# Shaping a nanobody against a DNA polymerase subunit

The target is a protein annotated as DNA polymerase subunit beta, from the TACK group of archaea, and the sequence may cover just one domain. The site spans two helices rich in charged side chains and neighbouring loops containing proline and leucine.

Target sequence: MLQKWRTYVKKIAKAFKKELPDAEIYIFGSVTEGREVGGSDVDILVVSNLLPSSNLERAKLKAKIEKDLKLPLYHPFEMHLANKEEAKHYLKHVKKLEKLNKTSAHS

Starting nanobody: QVQLQESGGGLVQAGGSLRLSCAASGYIFIIKMIGWYRQAPGKEREFVAAIRDDGSTGYADSVKGRFTISRDNAKNTVYLQMNSLKPEDTAVYYCAAASRYEIGVRYWGQGTQVTVSS

Here is the predicted structure of the unmutated complex.
Amino acid sequence: MLQKWRTYVKKIAKAFKKELPDAEIYIFGSVTEGREVGGSDVDILVVSNLLPSSNLERAKLKAKIEKDLKLPLYHPFEMHLANKEEAKHYLKHVKKLEKLNKTSAHS
Amino acid sequence: QVQLQESGGGLVQAGGSLRLSCAASGYIFIIKMIGWYRQAPGKEREFVAAIRDDGSTGYADSVKGRFTISRDNAKNTVYLQMNSLKPEDTAVYYCAAASRYEIGVRYWGQGTQVTVSS
Repeated sequence: MLQKWRTYVKKIAKAFKKELPDAEIYIFGSVTEGREVGGSDVDILVVSNLLPSSNLERAKLKAKIEKDLKLPLYHPFEMHLANKEEAKHYLKHVKKLEKLNKTSAHS
Repeated sequence: QVQLQESGGGLVQAGGSLRLSCAASGYIFIIKMIGWYRQAPGKEREFVAAIRDDGSTGYADSVKGRFTISRDNAKNTVYLQMNSLKPEDTAVYYCAAASRYEIGVRYWGQGTQVTVSS
């Protein structure tokens, strides 16, 4: 299970990076704190200034990523999209952010 | 199908300026984002800057404050104004475009050489 969620996070990150080439990708929540349990969310933060400004267009982008990766409707991945200004909010309120290694996301 | 044609590359002294142009033709209404990547010898192609159809812009950290991307919709042309050029900016610069219907870059130009001498 843990190995499978990590694989999907890398795929999700690659898909977002293709769409938003300035993106920085982070994970957080119980997964990064070593407390993952069955049914826990995997929180993914995507930070990009190329992010569309409207909430509707952001929702369409998430749906496109989910469709292209064939994610099930009830997948455990919470995808948070923010520009750099909005991302400051996450930095204030999230105990620990783990940035994905860009070398690992290369391939 | 979309065609991208770069121009404006060349040799420039360090500290100088250069403006790259990318003219888009064909089914350009499908483009949601257009921008620039570059590739130096022995390095991977890297993102430089892009502009969305809504006017939002994004830049690589290495070029922020020195490079400016802009668009002239009447000419279907995207410009990269490169100021305060450094030898490490030496690369082949590629125009690149992403389609509304696919994830990622779908269209590439042929590239234009930028060489910054010390």

Numbering runs sequentially along each chain, without an antibody scheme. Residues belong to the binder unless called the target's. All structures and binding outcomes here are computed estimates, and none has been measured.

At the start, Lys32 forms a salt bridge with target Glu19. Met33, Phe47, Ala50 and Arg52 cover the target's loops around Pro21 and Leu50, while Ile103 rests against target Lys64 and Ile65. Each round alters the running best, initially this design.

## Round 1: Gly104Asp

Q: What does Gly104Asp do in CDR3?

A: It is predicted to be harmless. Glycine grazes target Lys18 and Glu19, whereas aspartate brings negative charge near target Glu19 and Asp68. A new hydrogen bond from Arg106 to the backbone of target Lys18 may offset that repulsion. Glycine stays.

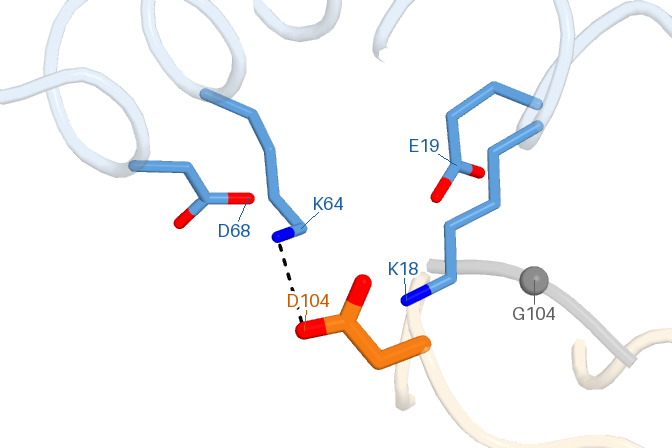
Gly104Asp near target Lys18, Glu19, Lys64 and Asp68, with the old binder laid onto the new pose (old side chain gray, new orange, target residues blue). In every panel, a dashed line is a polar contact in that particular model; the description keeps to bonds found in a majority of the models.

## Round 2: Arg52Ser

Q: How does Arg52Ser fare in CDR2?

A: Predicted affinity falls sharply. Arginine lies against target Leu50 and Pro52, and with serine the binder has no reliable placement. Serine is probably too short to cover that surface, so arginine remains.

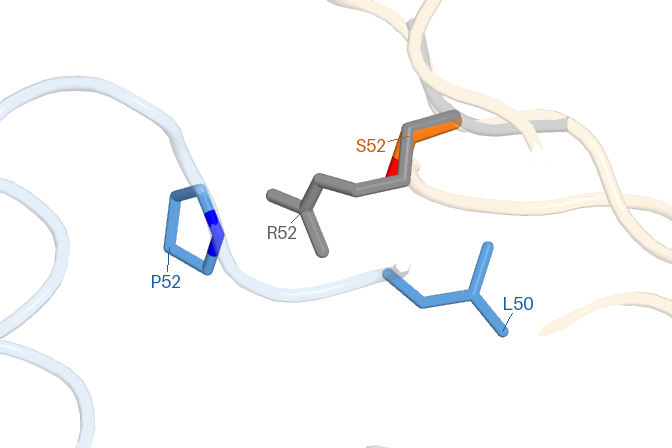
Arg52Ser overlaid on the earlier pose, beside target Leu50 and Pro52.

## Round 3: Val105Met

Q: What follows from Val105Met in CDR3?

A: Predicted affinity rises. Valine brushes target Lys18, while methionine brushes target Pro21. A longer nonpolar chain may suit the proline ring, though such light contact explains little. This becomes the running best.

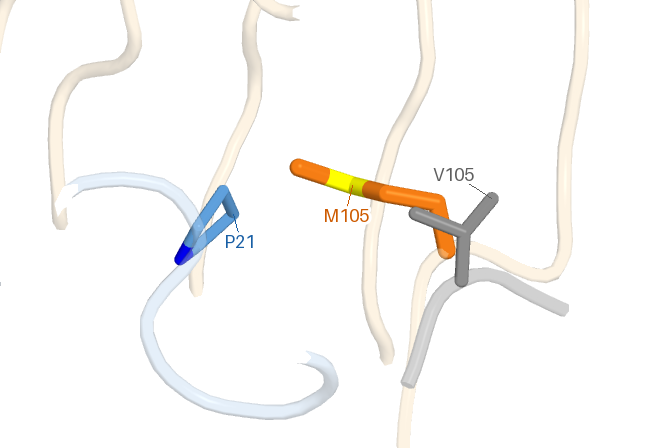
Val105Met beside target Pro21.

## Round 4: Ile34Thr

Q: Does Ile34Thr in CDR1 matter?

A: Predicted affinity holds level. Neither side chain keeps contact with the target, which may be why a smaller, more polar one is tolerated. Isoleucine stays.

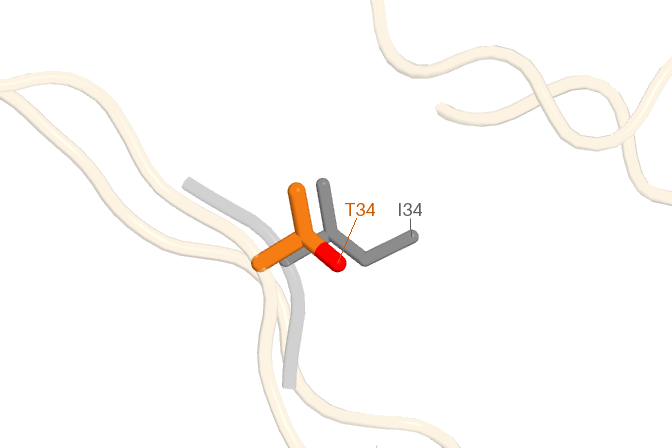
Ile34Thr, with no target residue close enough to draw.

## Round 5: Gly104Thr

Q: What about Gly104Thr?

A: It is predicted to be very harmful, and is dropped. Glycine sits lightly against target Lys18 and Glu19, but the threonine variant cannot be placed with confidence. Since aspartate is tolerated, merely having a side chain seems not to be the problem. Threonine's branching next to the backbone may constrain the loop.

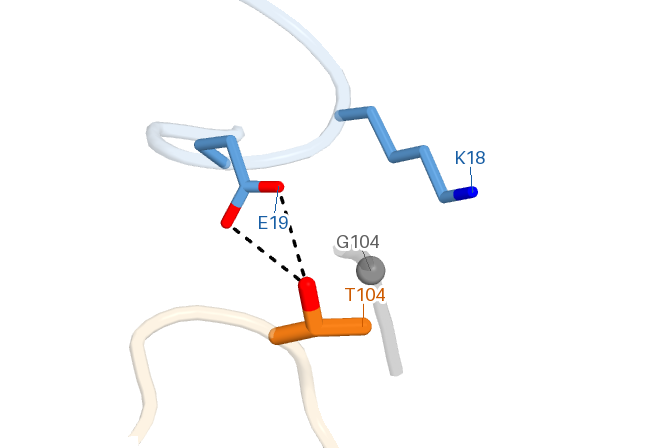
Gly104Thr beside target Lys18 and Glu19.

## Round 6: Asp54Gly, Gly58Met, Tyr59Phe, Tyr101Ser

Q: How do Asp54Gly, Gly58Met and Tyr59Phe in CDR2 combine with Tyr101Ser in CDR3?

A: Predicted affinity drops steeply, and no dependable pose emerges. The original contacts are all light: Asp54 with target Ser53, Gly58 with target Asp22 and Leu50, Tyr59 with target Asp22, and Tyr101 with target Lys64. Methionine might crowd the space glycine leaves, but no single replacement can be blamed. None is kept.

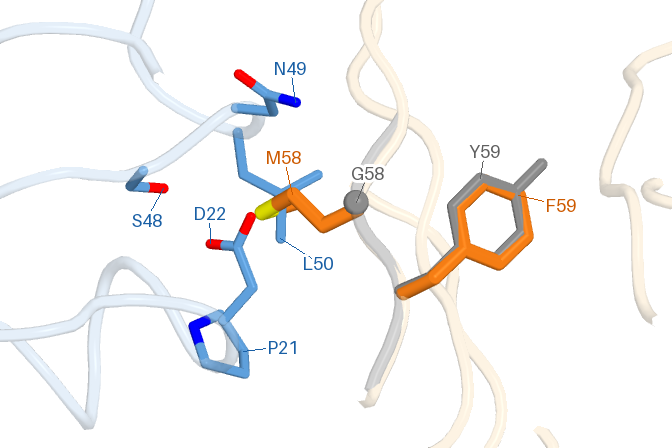
Gly58Met and Tyr59Phe overlaid on the earlier pose, near target Pro21, Asp22, Asn49 and Leu50.

## Round 7: Met33Ile, Ala50Asn, Thr57Tyr, Ile103Trp

Q: What happens with Met33Ile, Ala50Asn, Thr57Tyr and Ile103Trp, spread over all three CDRs?

A: The set is predicted to be severely harmful, leaving the pose uncertain. Beforehand, Met33 and Ala50 both press on target Leu50, Thr57 skims it, and Ile103 nestles among target Lys18, Glu19, Lys64 and Asp68. Polar asparagine beside a leucine, or bulky tryptophan in a fitted space, could each be costly. All four are discarded.

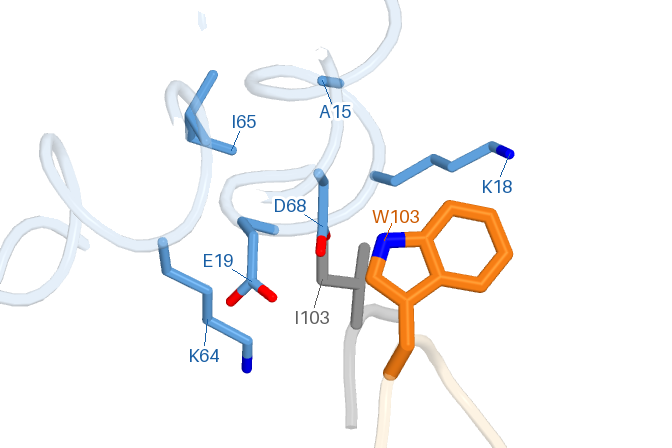
Ile103Trp overlaid on the earlier pose, among target Lys18, Glu19, Lys64, Ile65 and Asp68.

## Round 8: Phe29Ser, Ser99Asp, Glu102Thr

Q: What comes of Phe29Ser in CDR1 with Ser99Asp and Glu102Thr in CDR3?

A: Together they are predicted to be helpful, and all enter the running best. Positions 29 and 99 make no lasting target contact before or after. Glu102 has a backbone hydrogen bond to target Lys64, whereas threonine only grazes target Lys64 and Glu19. These contacts do not explain the gain.

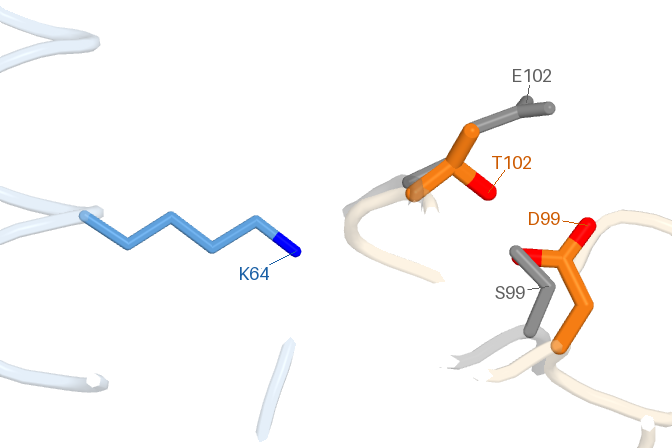
Glu102Thr and Ser99Asp, with target Lys64.

## Round 9: Lys32Arg, Ser56Val, Thr57Ser

Q: What is the effect of Lys32Arg in CDR1 with Ser56Val and Thr57Ser in CDR2?

A: Predicted affinity hardly moves, so none is kept. Arginine preserves the salt bridge to target Glu19, adding packing and a hydrogen bond to its backbone, but still lies near the positive target Lys64. Positions 56 and 57 continue to skim target Asn49 and Leu50. Extra contacts need not improve a design.

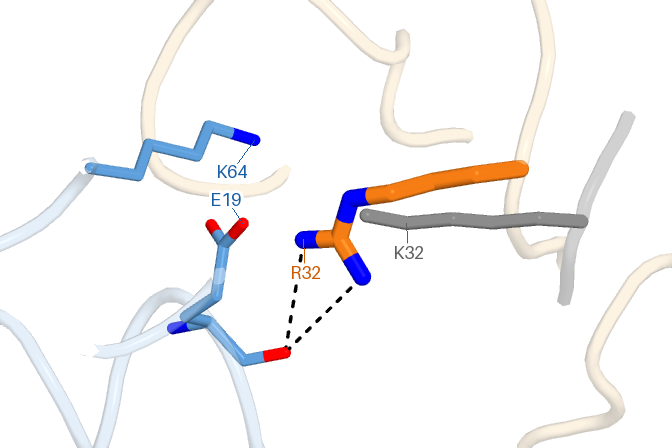
Lys32Arg beside target Glu19 and Lys64.

## Round 10: Gly58Arg

Q: And Gly58Arg on its own?

A: A large fall in affinity is predicted. Glycine lies just against target Asp22 and Leu50, and arginine leaves no trustworthy pose despite the nearby acid. Lack of room is a plausible reason, consistent with the earlier set containing Gly58Met. Glycine remains.

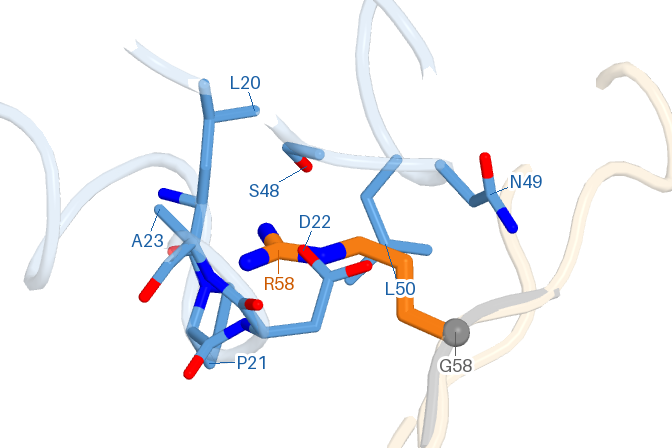
Gly58Arg overlaid on the earlier pose, near target Pro21, Asp22, Asn49 and Leu50.

## Round 11: Ile34Thr

Q: How does Ile34Thr behave in the current running best?

A: Again it is predicted to be harmless, and is not adopted. Position 34 stays clear of the target, while Ile103 trades contact with target Glu19 for target Ile65.

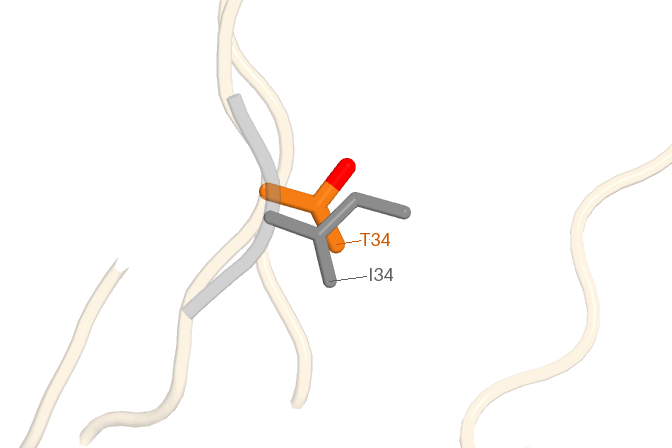
Ile34Thr, with no target residue in drawing range.

## Round 12: Tyr101Phe

Q: What does Tyr101Phe change?

A: Predicted affinity is about the same. Either ring just reaches target Lys64, suggesting that the hydroxyl contributes little. Tyrosine stays.

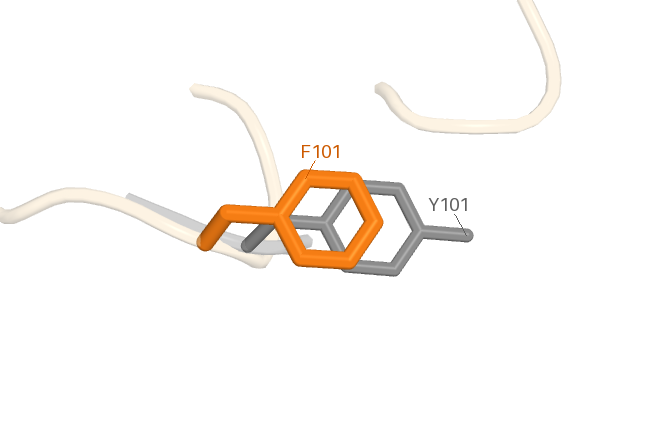
Tyr101Phe, with no target residue near enough to show.

## Round 13: Tyr59Asp, Tyr101Thr, Ile103Met, Gly104Met

Q: Where do Tyr59Asp, Tyr101Thr, Ile103Met and Gly104Met lead?

A: Predicted affinity falls a long way. Of the four target residues that Ile103 rests on, methionine holds only Glu19, losing Lys18, Lys64 and Asp68. Thr101 no longer reaches the target, Asp59 sits by the acidic target Asp22, and Met104 adds no firm contact. Arg52 also leaves target Pro52. Lost packing is a likely cause, and the set is rejected.

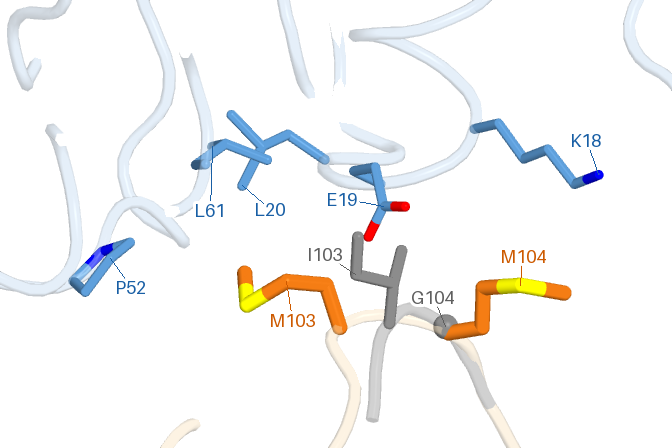
Ile103Met and Gly104Met near target Lys18, Glu19 and Leu61, with the old binder laid onto the new pose.

## Round 14: Ala98Gly

Q: What does Ala98Gly do at the base of CDR3?

A: It is predicted to be helpful and joins the running best. Neither residue steadily touches the target, but Arg100 gains a backbone hydrogen bond to target Lys64, and Ile103 now meets target Ile65. Glycine's flexibility may let the loop settle against that helix.

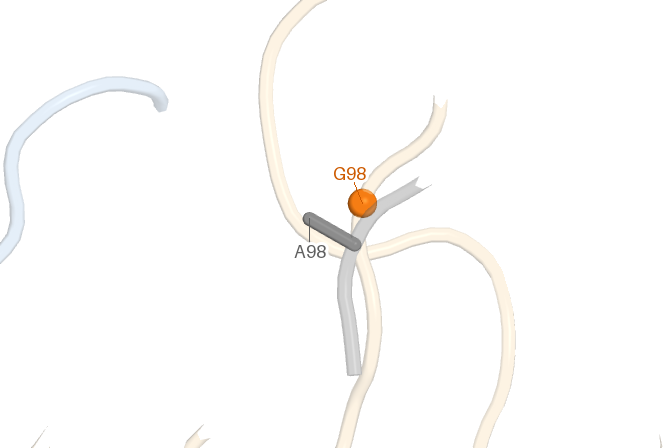
Ala98Gly, with no target residue close enough to appear.

## Round 15: Ser56Thr, Ile103Ser, Gly104Arg

Q: How do Ser56Thr, Ile103Ser and Gly104Arg fare together?

A: They are predicted to do great harm, and the binder loses any well-defined pose. Beforehand, Ser56 skims the target's Leu50 loop, Ile103 contacts target Glu19, Lys64 and Ile65, and Gly104's backbone hydrogen-bonds to target Glu19. Serine removes nonpolar surface at 103 while arginine adds bulk next door, and either could matter. The running best stands.

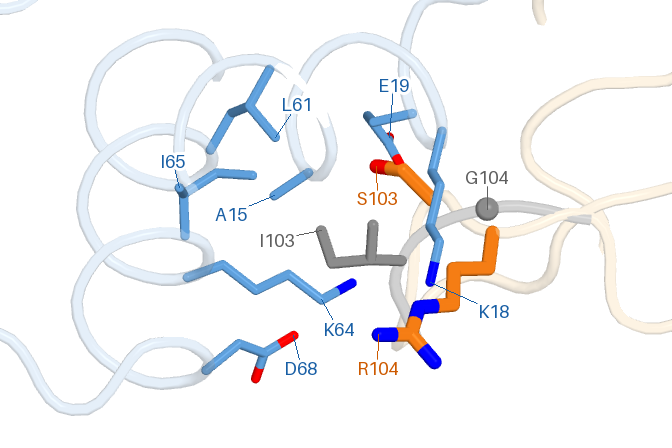
Ile103Ser and Gly104Arg overlaid on the earlier pose, near target Lys18, Glu19, Lys64 and Ile65.

## Round 16: Thr57Leu, Asp99Leu, Thr102Glu, Met105Phe

Q: What results from Thr57Leu, Asp99Leu, Thr102Glu and Met105Phe?

A: Predicted affinity climbs, and all four are carried forward. Where methionine only brushes target Pro21, phenylalanine packs against it, as aromatic rings often do with proline. Positions 57 and 102 keep their light contacts, and 99 has none. Arg52 gains a salt bridge to target Glu19, Met33 shifts from target Leu50 to that glutamate, and Ser56 closes on target Leu50, though Arg100 loses its hydrogen bond. The credit belongs to the set.

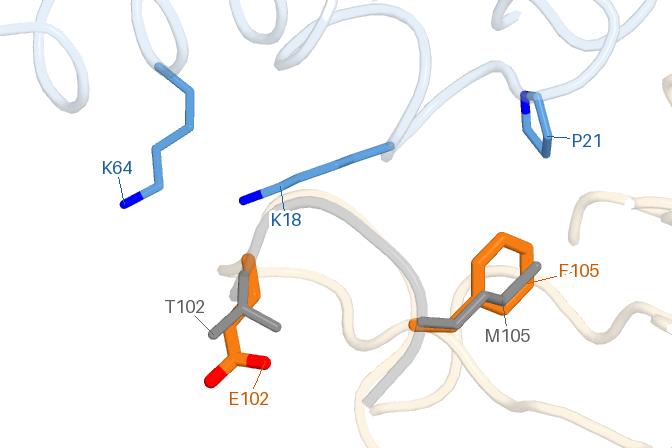
Met105Phe and Thr102Glu, with target Lys18, Pro21 and Lys64.

## Round 17: Phe105Arg

Q: What does Phe105Arg do?

A: Predicted affinity plunges. Arginine gives up the packing against target Pro21 and finds no steady partner, while Arg52 loses its salt bridge to target Glu19. Contacts regained with target Leu50 do not compensate. This spot appears to favor a nonpolar side chain, and phenylalanine stays.

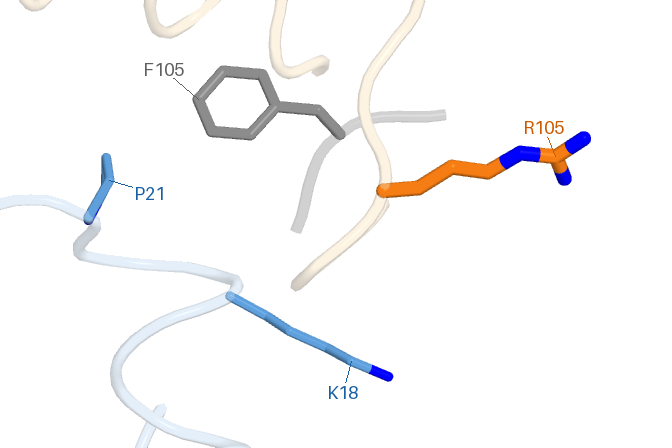
Phe105Arg beside target Lys18 and Pro21.

## Round 18: Asp54Gln

Q: What is the outcome of Asp54Gln?

A: It is predicted to be harmless, and is not kept. Aspartate hydrogen-bonds to both the side chain and backbone of target Ser53, whereas glutamine only skims target Pro52, Ser53, Ser54 and Glu57. Those bonds seem dispensable, perhaps because water can substitute for them.

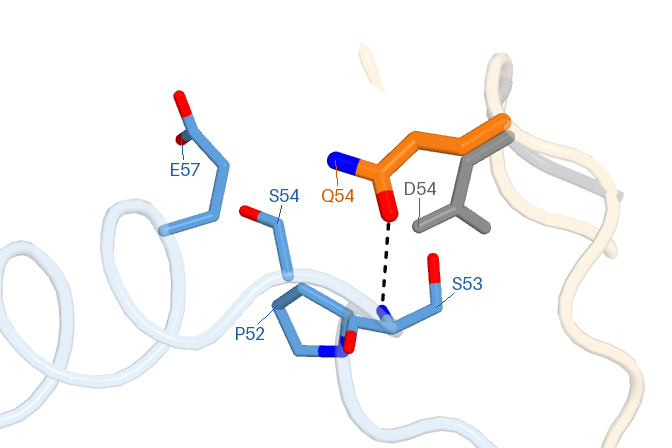
Asp54Gln near target Pro52, Ser53, Ser54 and Glu57.

## What this target wants

The overall best comes from round 16 and carries Phe29Ser, Thr57Leu, Ala98Gly, Ser99Leu and Val105Phe, with Glu102 restored. Its interface is modelled with confidence, and it is predicted to bind far better than the start.

Final nanobody: QVQLQESGGGLVQAGGSLRLSCAASGYISIIKMIGWYRQAPGKEREFVAAIRDDGSLGYADSVKGRFTISRDNAKNTVYLQMNSLKPEDTAVYYCAAGLRYEIGFRYWGQGTQVTVSS

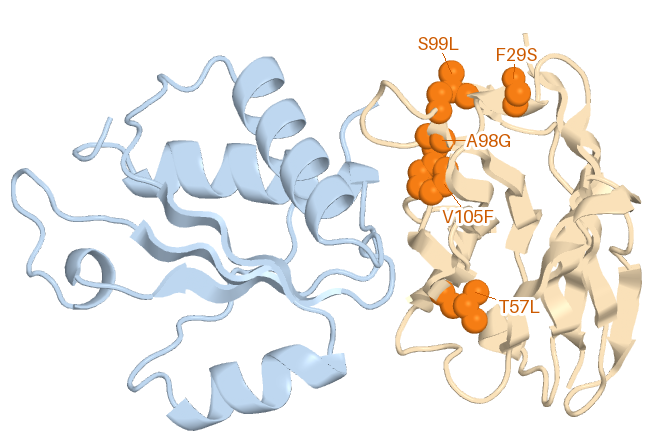
The final complex, target pale blue and binder pale orange, with side chains that differ from the start as orange spheres.

The predictions favor nonpolar cover for the target's loops: Phe105 and Phe47 on target Pro21, with Ala50 and Ser56 against target Leu50. They favor long, positive side chains at 32 and 52 to pair with target Glu19, with Arg52 also covering target Leu51 and Pro52. Isoleucine suits 103, between the target's helices, although its replacements are only tested in groups. Glycine is favored at 58, apparently for space, and at 98, perhaps for flexibility. It also suits 104, whose backbone bonds to target Glu19.

The predictions argue against shortening Arg52 to serine, adding bulk at 58, placing threonine at 104 or putting arginine at 105. Threonine at 34, glutamine at 54 and phenylalanine at 101 make little predicted difference.